# Minibinder edits against a polymerase beta nucleotidyltransferase domain

The target is a bacterial polymerase beta nucleotidyltransferase domain-containing protein.

Target sequence: MIHWGPAASNFYGIIEAMGIKGKYENLPPLPSNIRERLKNLREVFERNGVFLAYFFGSFLEREDAEDIDIAVLGGDYFNLLEELKEYLGTERIDLLDLLAVSPFSACHILKTGKLIYSRGKDIENNYEMKIIRECCDLDVLRKKQMELIKEEFYGV

Starting binder sequence: MVEEVKKLTEAVYHFTSTIYDAVDSKDVKNASKDALEILGLIYDLLDEKGDNLTDKDFKKLTLATTILGDLMEYIYITYIKPQ

Computed backbone of the complex, before any changes:
Amino acid sequence: MIHWGPAASNFYGIIEAMGIKGKYENLPPLPSNIRERLKNLREVFERNGVFLAYFFGSFLEREDAEDIDIAVLGGDYFNLLEELKEYLGTERIDLLDLLAVSPFSACHILKTGKLIYSRGKDIENNYEMKIIRECCDLDVLRKKQMELIKEEFYGV
Amino acid sequence: MVEEVKKLTEAVYHFTSTIYDAVDSKDVKNASKDALEILGLIYDLLDEKGDNLTDKDFKKLTLATTILGDLMEYIYITYIKPQ
Repeated sequence: MIHWGPAASNFYGIIEAMGIKGKYENLPPLPSNIRERLKNLREVFERNGVFLAYFFGSFLEREDAEDIDIAVLGGDYFNLLEELKEYLGTERIDLLDLLAVSPFSACHILKTGKLIYSRGKDIENNYEMKIIRECCDLDVLRKKQMELIKEEFYGV
Repeated sequence: MVEEVKKLTEAVYHFTSTIYDAVDSKDVKNASKDALEILGLIYDLLDEKGDNLTDKDFKKLTLATTILGDLMEYIYITYIKPQ
């Protein structure tokens, strides 16, 4: 059993230090016409070399969501993020690179997200089939990762 | 510096434990459980070695934090962020 000190009282301070709560608290709210602006992202994605883009997160489900979550395949991450902020008129954008996230995250995004841009059906189908196969193996992957850690720590 | 990292590890452990207790999704619960195990390993190593970390210890920490990062990213996207 792990013996932890009395750190439970630090819980909210830890959330704040991790940047989980209040990440955008001091930023202007989303523009009132944000949902209209979101309809016209195709050119932004195309000129930045994006192959696929998905919305995900609470913006899909809630009217009071104040963040825009976008996951992309391809493109130049930093240039794309800056152009999205400029075009949408907000700093409240979380951009994920689907090549940089773990298979766990990519699987979640495909299951729950909404495809908003595709450069071509072949790219779309190939990527989604790749991720669907990985979704079937997530428990195996996770167990293998834990075996690797235990082997490194204990030599077994 | 090691004491600061130990405190951070302990804090993340308590935070992740709260998620484990609260979440209903089997996948998020399993990821949280594994993240808690990794956090415990990191803490125990730092507690055992203190300022005497070797190159081999840094290899352990690199592997553990890399996999922990993937699990915490998943937990963040699936549970924390939607809150």

Every structure and binding effect here is computed rather than measured.

## 1. A11W and K81S

In the starting binder, the first baseline, A11 makes no consistent target contact, while loop residue K81 forms salt bridges with target D69 and D94. Might this variant be expected to bind more poorly?

Yes, far poorer binding is expected, and no reliable bound arrangement emerges. Serine cannot keep the salt bridges and tryptophan may crowd the first helix, but either edit could be responsible. The baseline stays.

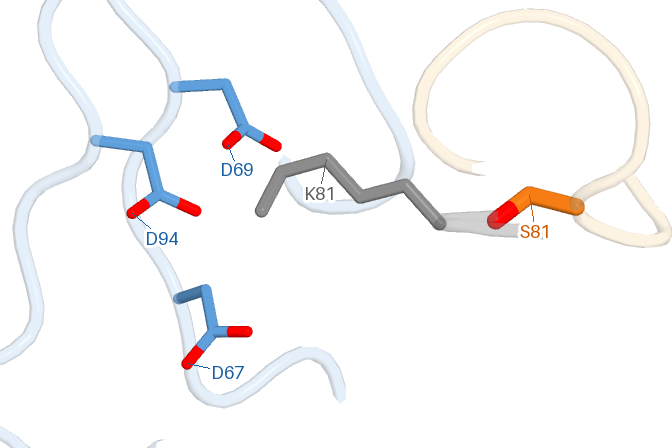
K81S overlaid on the baseline pose near target D67, D69 and D94, with the old side chain gray, the new one orange and target residues blue. Dashes in these pictures mark polar contacts in a single prediction; the text counts only contacts that most of the models share.

## 2. E10K and L41V

Binder E10 has no regular target partner; L41, in helix 2, rests against target F153 and Y154. Does this variant gain or lose predicted affinity?

It loses affinity in the prediction and is set aside. The binder shifts, K10 finds no partner, and V41 reaches only target F153. Valine may be too short for this aromatic patch, though the charge reversal could also matter.

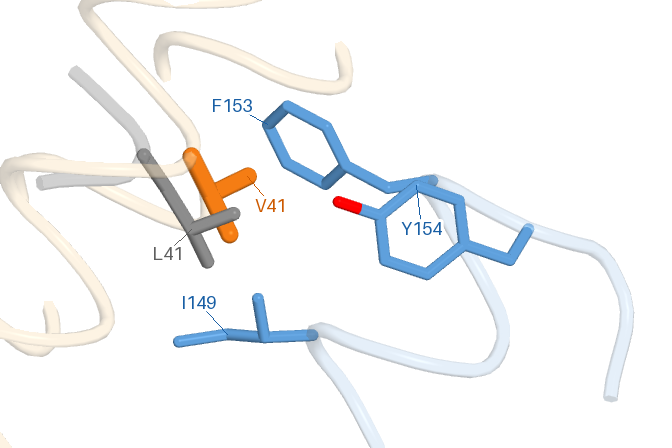
L41V beside target I149, F153 and Y154.

## 3. K60W and Y74V

In binder helix 3, K60 lies against target E152 and F153, and Y74 against target F104. Would you expect these edits to loosen the binder's hold?

Yes, the modelled hold loosens greatly, with no dependable placement. Losing a positive charge beside a glutamate could hurt, as could losing an aromatic pairing. Neither edit is kept.

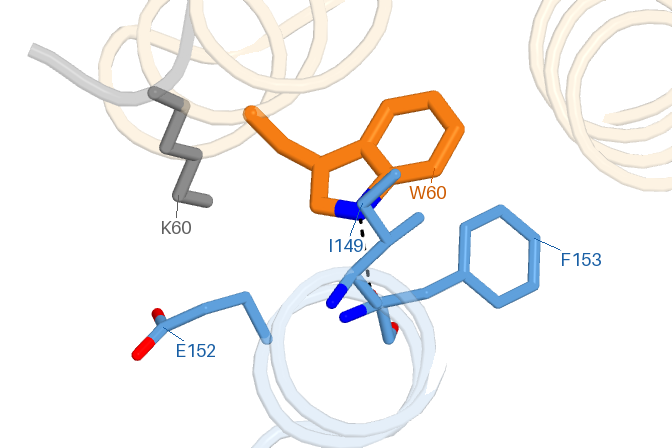
K60W beside target I149, E152 and F153.

## 4. L41Y and T78A

Binder L41 touches target F153 and Y154, and T78, late in helix 3, touches target H108. Characterise the predicted outcome.

Predicted binding improves, and this variant becomes the baseline. The binder repositions, Y41 spans target I149, K150, F153 and Y154, and A78 still meets target H108. Binder D27 also gains a salt bridge to target K111. The larger ring plausibly covers the aromatic patch better, although T78A may share the credit.

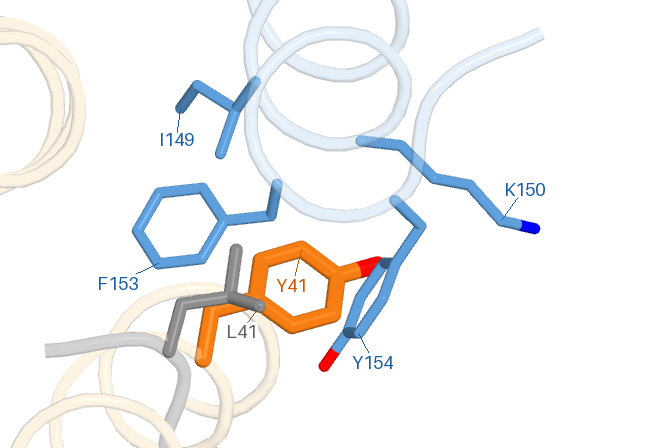
L41Y among target I149, K150, F153 and Y154.

## 5. L8Q

Binder L8, in helix 1, makes no consistent target contact in this baseline. Might L8Q be expected to bind more poorly?

Yes, much poorer binding is expected, with no convincing complex, so leucine stays. The baseline's contacts do not explain this. Perhaps the leucine supports the binder's own helix packing, which polar glutamine would disturb.

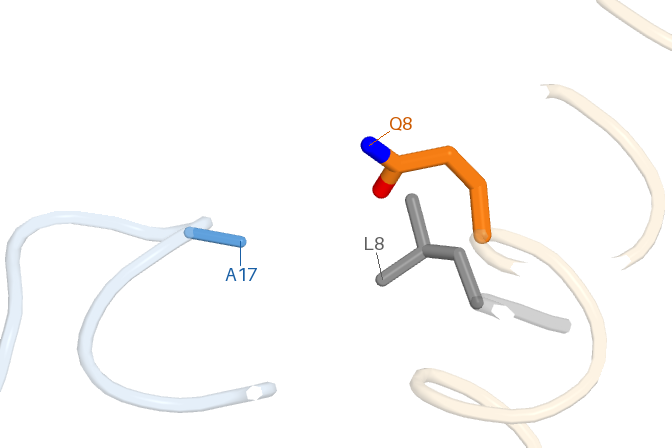
L8Q overlaid on the baseline pose, with target A17.

## 6. D34E and K60R

Binder D34, in helix 2, touches target M146 and forms a salt bridge with target R142; K60 contacts target E152 and F153. Tell me whether this variant gains or loses predicted affinity.

It loses predicted affinity and is dropped. In a shifted pose, R60 gains a salt bridge and a backbone hydrogen bond to target E152, but E34 keeps only target M146. The lost pairing with target R142 may outweigh the gain: preserving charge does not guarantee preserving geometry.

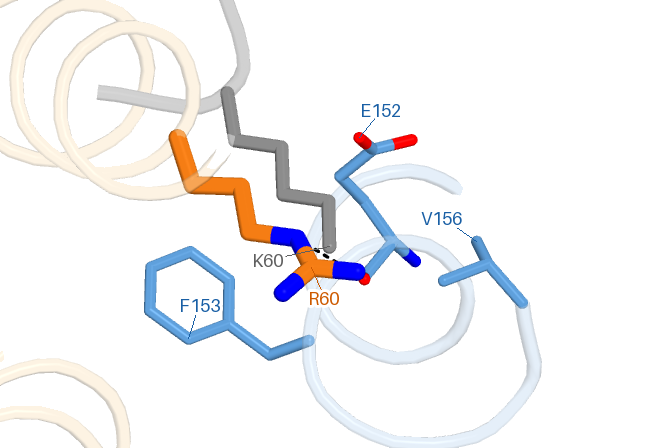
K60R beside target E152, F153 and V156.

## 7. L63E

Binder L63, in helix 3, nestles against target L148, I149 and E152. Would you expect L63E to loosen the hold?

Yes, it loosens sharply in the model, which finds no trustworthy binding mode. Glutamate probably suffers twice, by putting a charge against two hydrophobic side chains and by approaching another glutamate. Leucine remains.

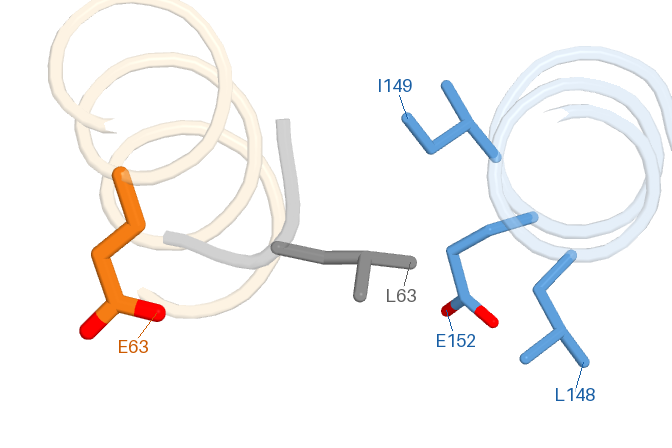
L63E overlaid on the baseline pose near target L148, I149 and E152.

## 8. Y41Q

Binder Y41 covers target I149, K150, F153 and Y154. Characterise the predicted outcome of Y41Q.

Predicted binding is severely impaired, and the complex becomes uncertain. Tyrosine is retained. With the leucine and valine variants, this suggests that the site favors a large nonpolar surface, which glutamine lacks.

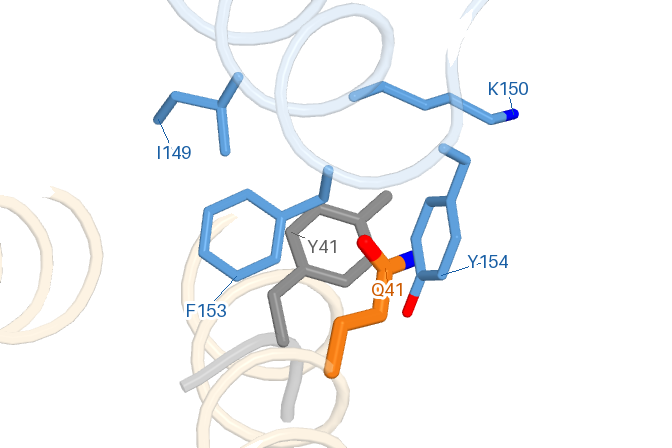
Y41Q overlaid on the baseline pose among target I149, K150, F153 and Y154.

## 9. V12I and Y76I

In this baseline, binder V12 in helix 1 has no lasting target contact, and Y76 in helix 3 only grazes target I20. Might this variant be expected to bind more poorly?

No; it is predicted to bind better and becomes the baseline. I12 meets target F11, I14, I15 and M18, while I76 meets target A17 and M18. Binder M1, E4 and V5 also gain contacts with target W4, Y12 and F11, respectively. Both isoleucines seem suited to this hydrophobic helix face, though their contributions cannot be separated.

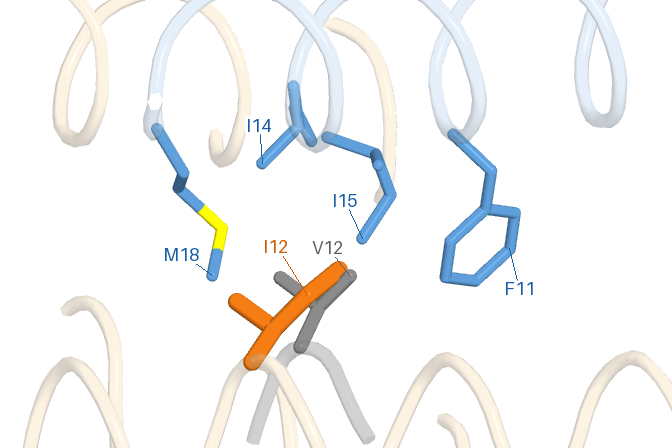
V12I against target F11, I14, I15 and M18.

## 10. I42L and L53M

Binder I42, in helix 2, touches target F11, and loop residue L53 touches target W4. Does this variant gain or lose predicted affinity?

It loses a great deal of predicted affinity, with no reliable docking, and is discarded. Both edits preserve hydrophobicity, so the contacts offer no clear explanation.

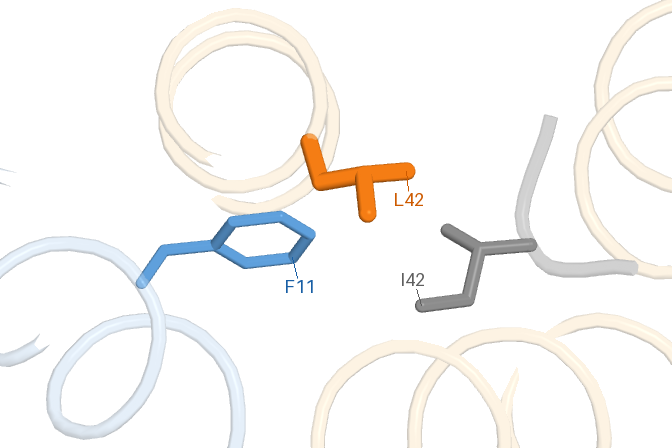
I42L overlaid on the baseline pose near target F11.

## 11. V5L and T65V

Binder V5, in helix 1, contacts target W4 and F11. T65, in helix 3, touches target N10 and F11 and hydrogen-bonds to that asparagine. Would you expect these edits to loosen the hold?

Yes, the predicted hold loosens greatly, so the baseline stands. The binder shifts, and neither new residue keeps a consistent target contact. Valine lacks threonine's hydrogen-bonding hydroxyl, and leucine may fit poorly against the rings; either could drive the shift.

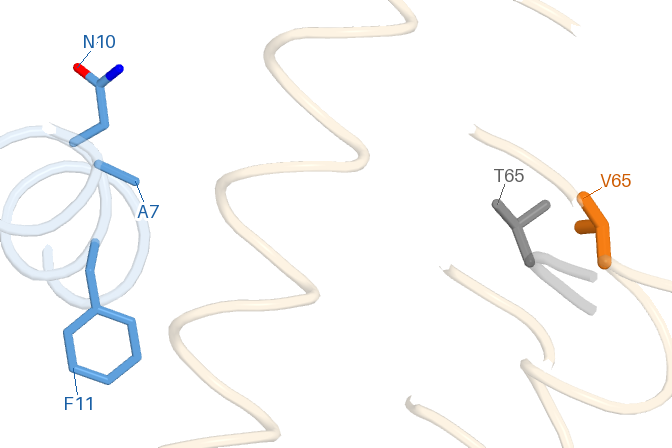
T65V near target A7, N10 and F11.

## 12. I38K

Binder I38, in helix 2, sits against target M146 and I149. Characterise the predicted outcome of I38K.

Predicted binding is heavily impaired, and no credible complex forms. Burying lysine's charge against these nonpolar residues is the likely cost. Isoleucine stays.

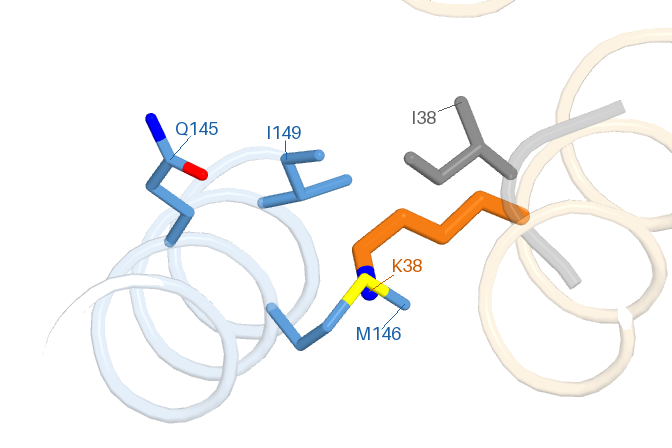
I38K overlaid on the baseline pose near target Q145, M146 and I149.

## 13. L53G and G69V

Binder L53 contacts target W4, while G69, in helix 3, just brushes target I14. Might this variant be expected to bind more poorly?

Yes, poorer binding is expected, and neither edit is kept. V69 gains packing with target N10 and I14, but G53 only skims target I2 and W4. Binder M1 and V5 also lose that tryptophan. Reduced coverage of its ring may outweigh valine's gain.

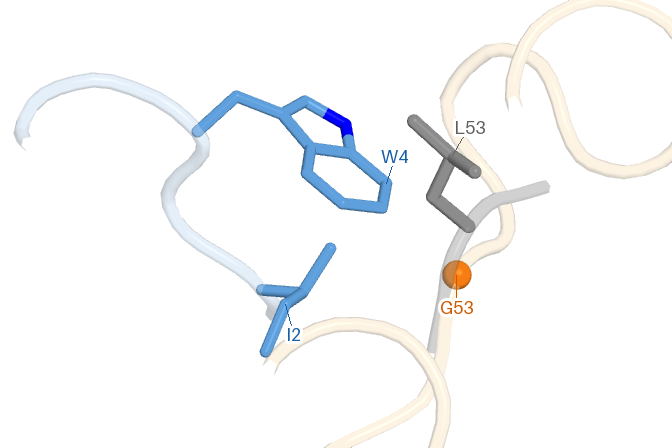
L53G near target I2 and W4.

## 14. T65S and A78T

Binder T65 touches target F11 and hydrogen-bonds to target N10; A78 touches target H108. Tell me whether this variant gains or loses predicted affinity.

Predicted affinity falls steeply, the pose is uncertain, and the baseline holds. Serine keeps the hydroxyl but loses the methyl group, the reverse of valine's trade, so position 65 may need both. However, neither replacement comes alone, and restoring T78 could also hurt.

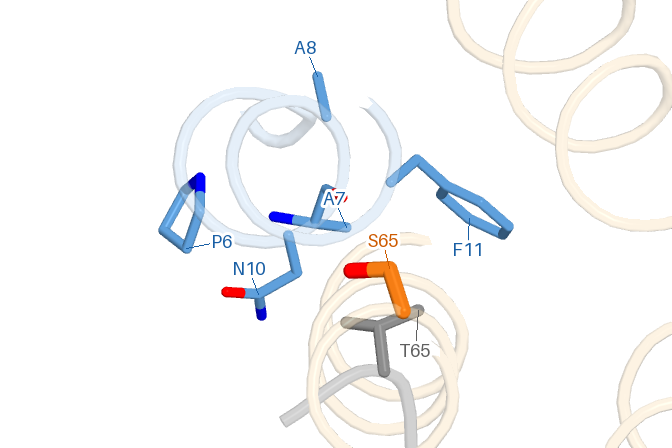
T65S overlaid on the baseline pose near target A7, N10 and F11.

## 15. I42Q

Binder I42 lies against target F11. Would you expect I42Q to loosen the hold?

No, the predicted hold is about the same, and the baseline keeps isoleucine. Q42 still touches target F11, suggesting that this position tolerates a polar side chain. That points toward L53M in the earlier I42L pairing, though leucine's different shape is not ruled out.

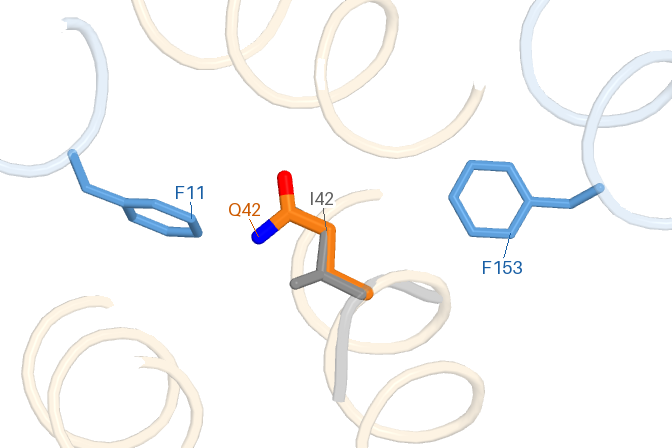
I42Q near target F11 and F153.

## 16. L71R

Binder L71, in helix 3, packs against target F104 and R142. Characterise the predicted outcome of L71R.

Predicted binding improves, making this the baseline. R71 keeps both contacts and adds hydrogen bonds to target Q145 and the backbone of target R142, although binder E37 loses its salt bridge to target K150. Arginine's long stem probably replaces leucine's packing while its tip finds polar partners, despite the positive charge nearby.

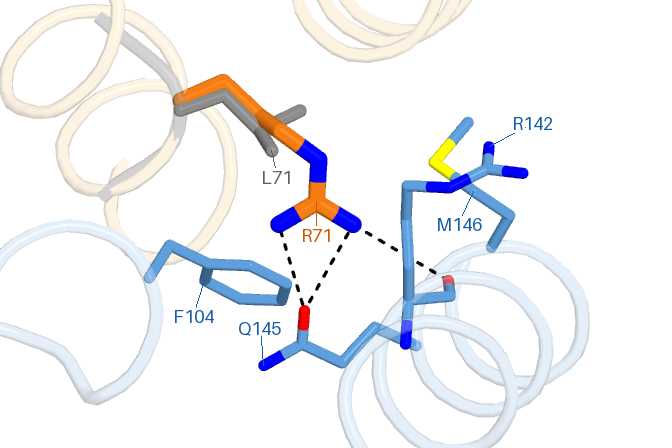
L71R among target F104, R142, Q145 and M146.

## 17. D34I and I38K

Binder D34 pairs with target R142 and touches target M146; I38 contacts target M146 and I149. Might this variant be expected to bind more poorly?

Yes, far poorer binding is expected, without a dependable pose, and both edits are dropped. I38K is already very damaging alone. D34I removes the salt-bridging acid and offers no rescue, but its own cost is unknown.

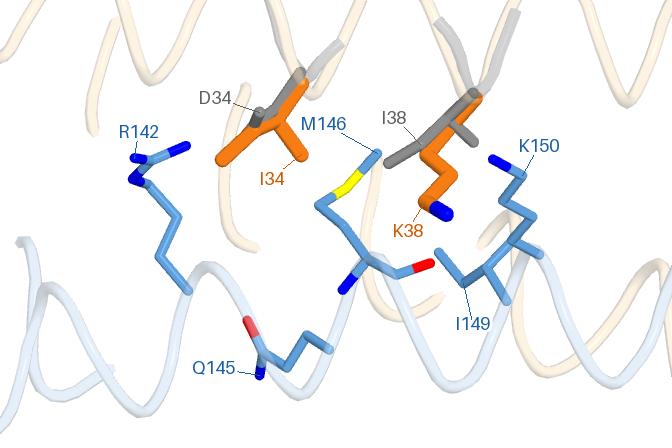
D34I and I38K overlaid on the baseline pose near target R142, M146 and I149.

## The best design

Variant 16 is best overall, carrying V12I, L41Y, L71R, Y76I and T78A. It is predicted to bind far better than the starting binder, with a confidently modelled interface.

Final sequence: MVEEVKKLTEAIYHFTSTIYDAVDSKDVKNASKDALEILGYIYDLLDEKGDNLTDKDFKKLTLATTILGDRMEYIIIAYIKPQ

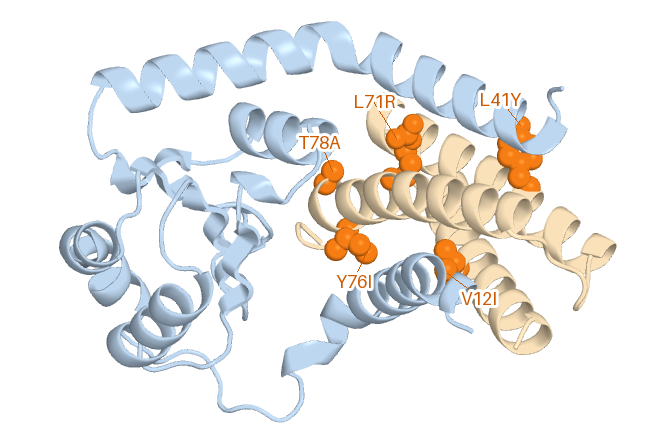
The final complex, with the target pale blue, the binder pale orange and side chains that differ from the start as orange spheres.

## What this target wants

The predictions favor hydrophobic coverage of two target regions. Around target M146, L148, I149, F153 and Y154, they favor nonpolar binder residues at 38 and 63 and a large aromatic at 41. Along target W4 to M18, they favor binder L8 and isoleucines at 12 and 76, the latter two tested only together.

Polar groups appear useful where they have partners, most clearly binder R71 with target Q145 and the R142 backbone. Paired edits give weaker support for binder D34 with target R142, T65 with target N10, and K81 with target D69 and D94, and for keeping binder L53 and Y74 against target W4 and F104.

The predictions disfavor lysine at binder position 38, glutamate at 63, and glutamine at 8 or 41, although 42 tolerates glutamine. Even conservative swaps can accompany large predicted losses, so side-chain shape deserves as much attention as chemical class.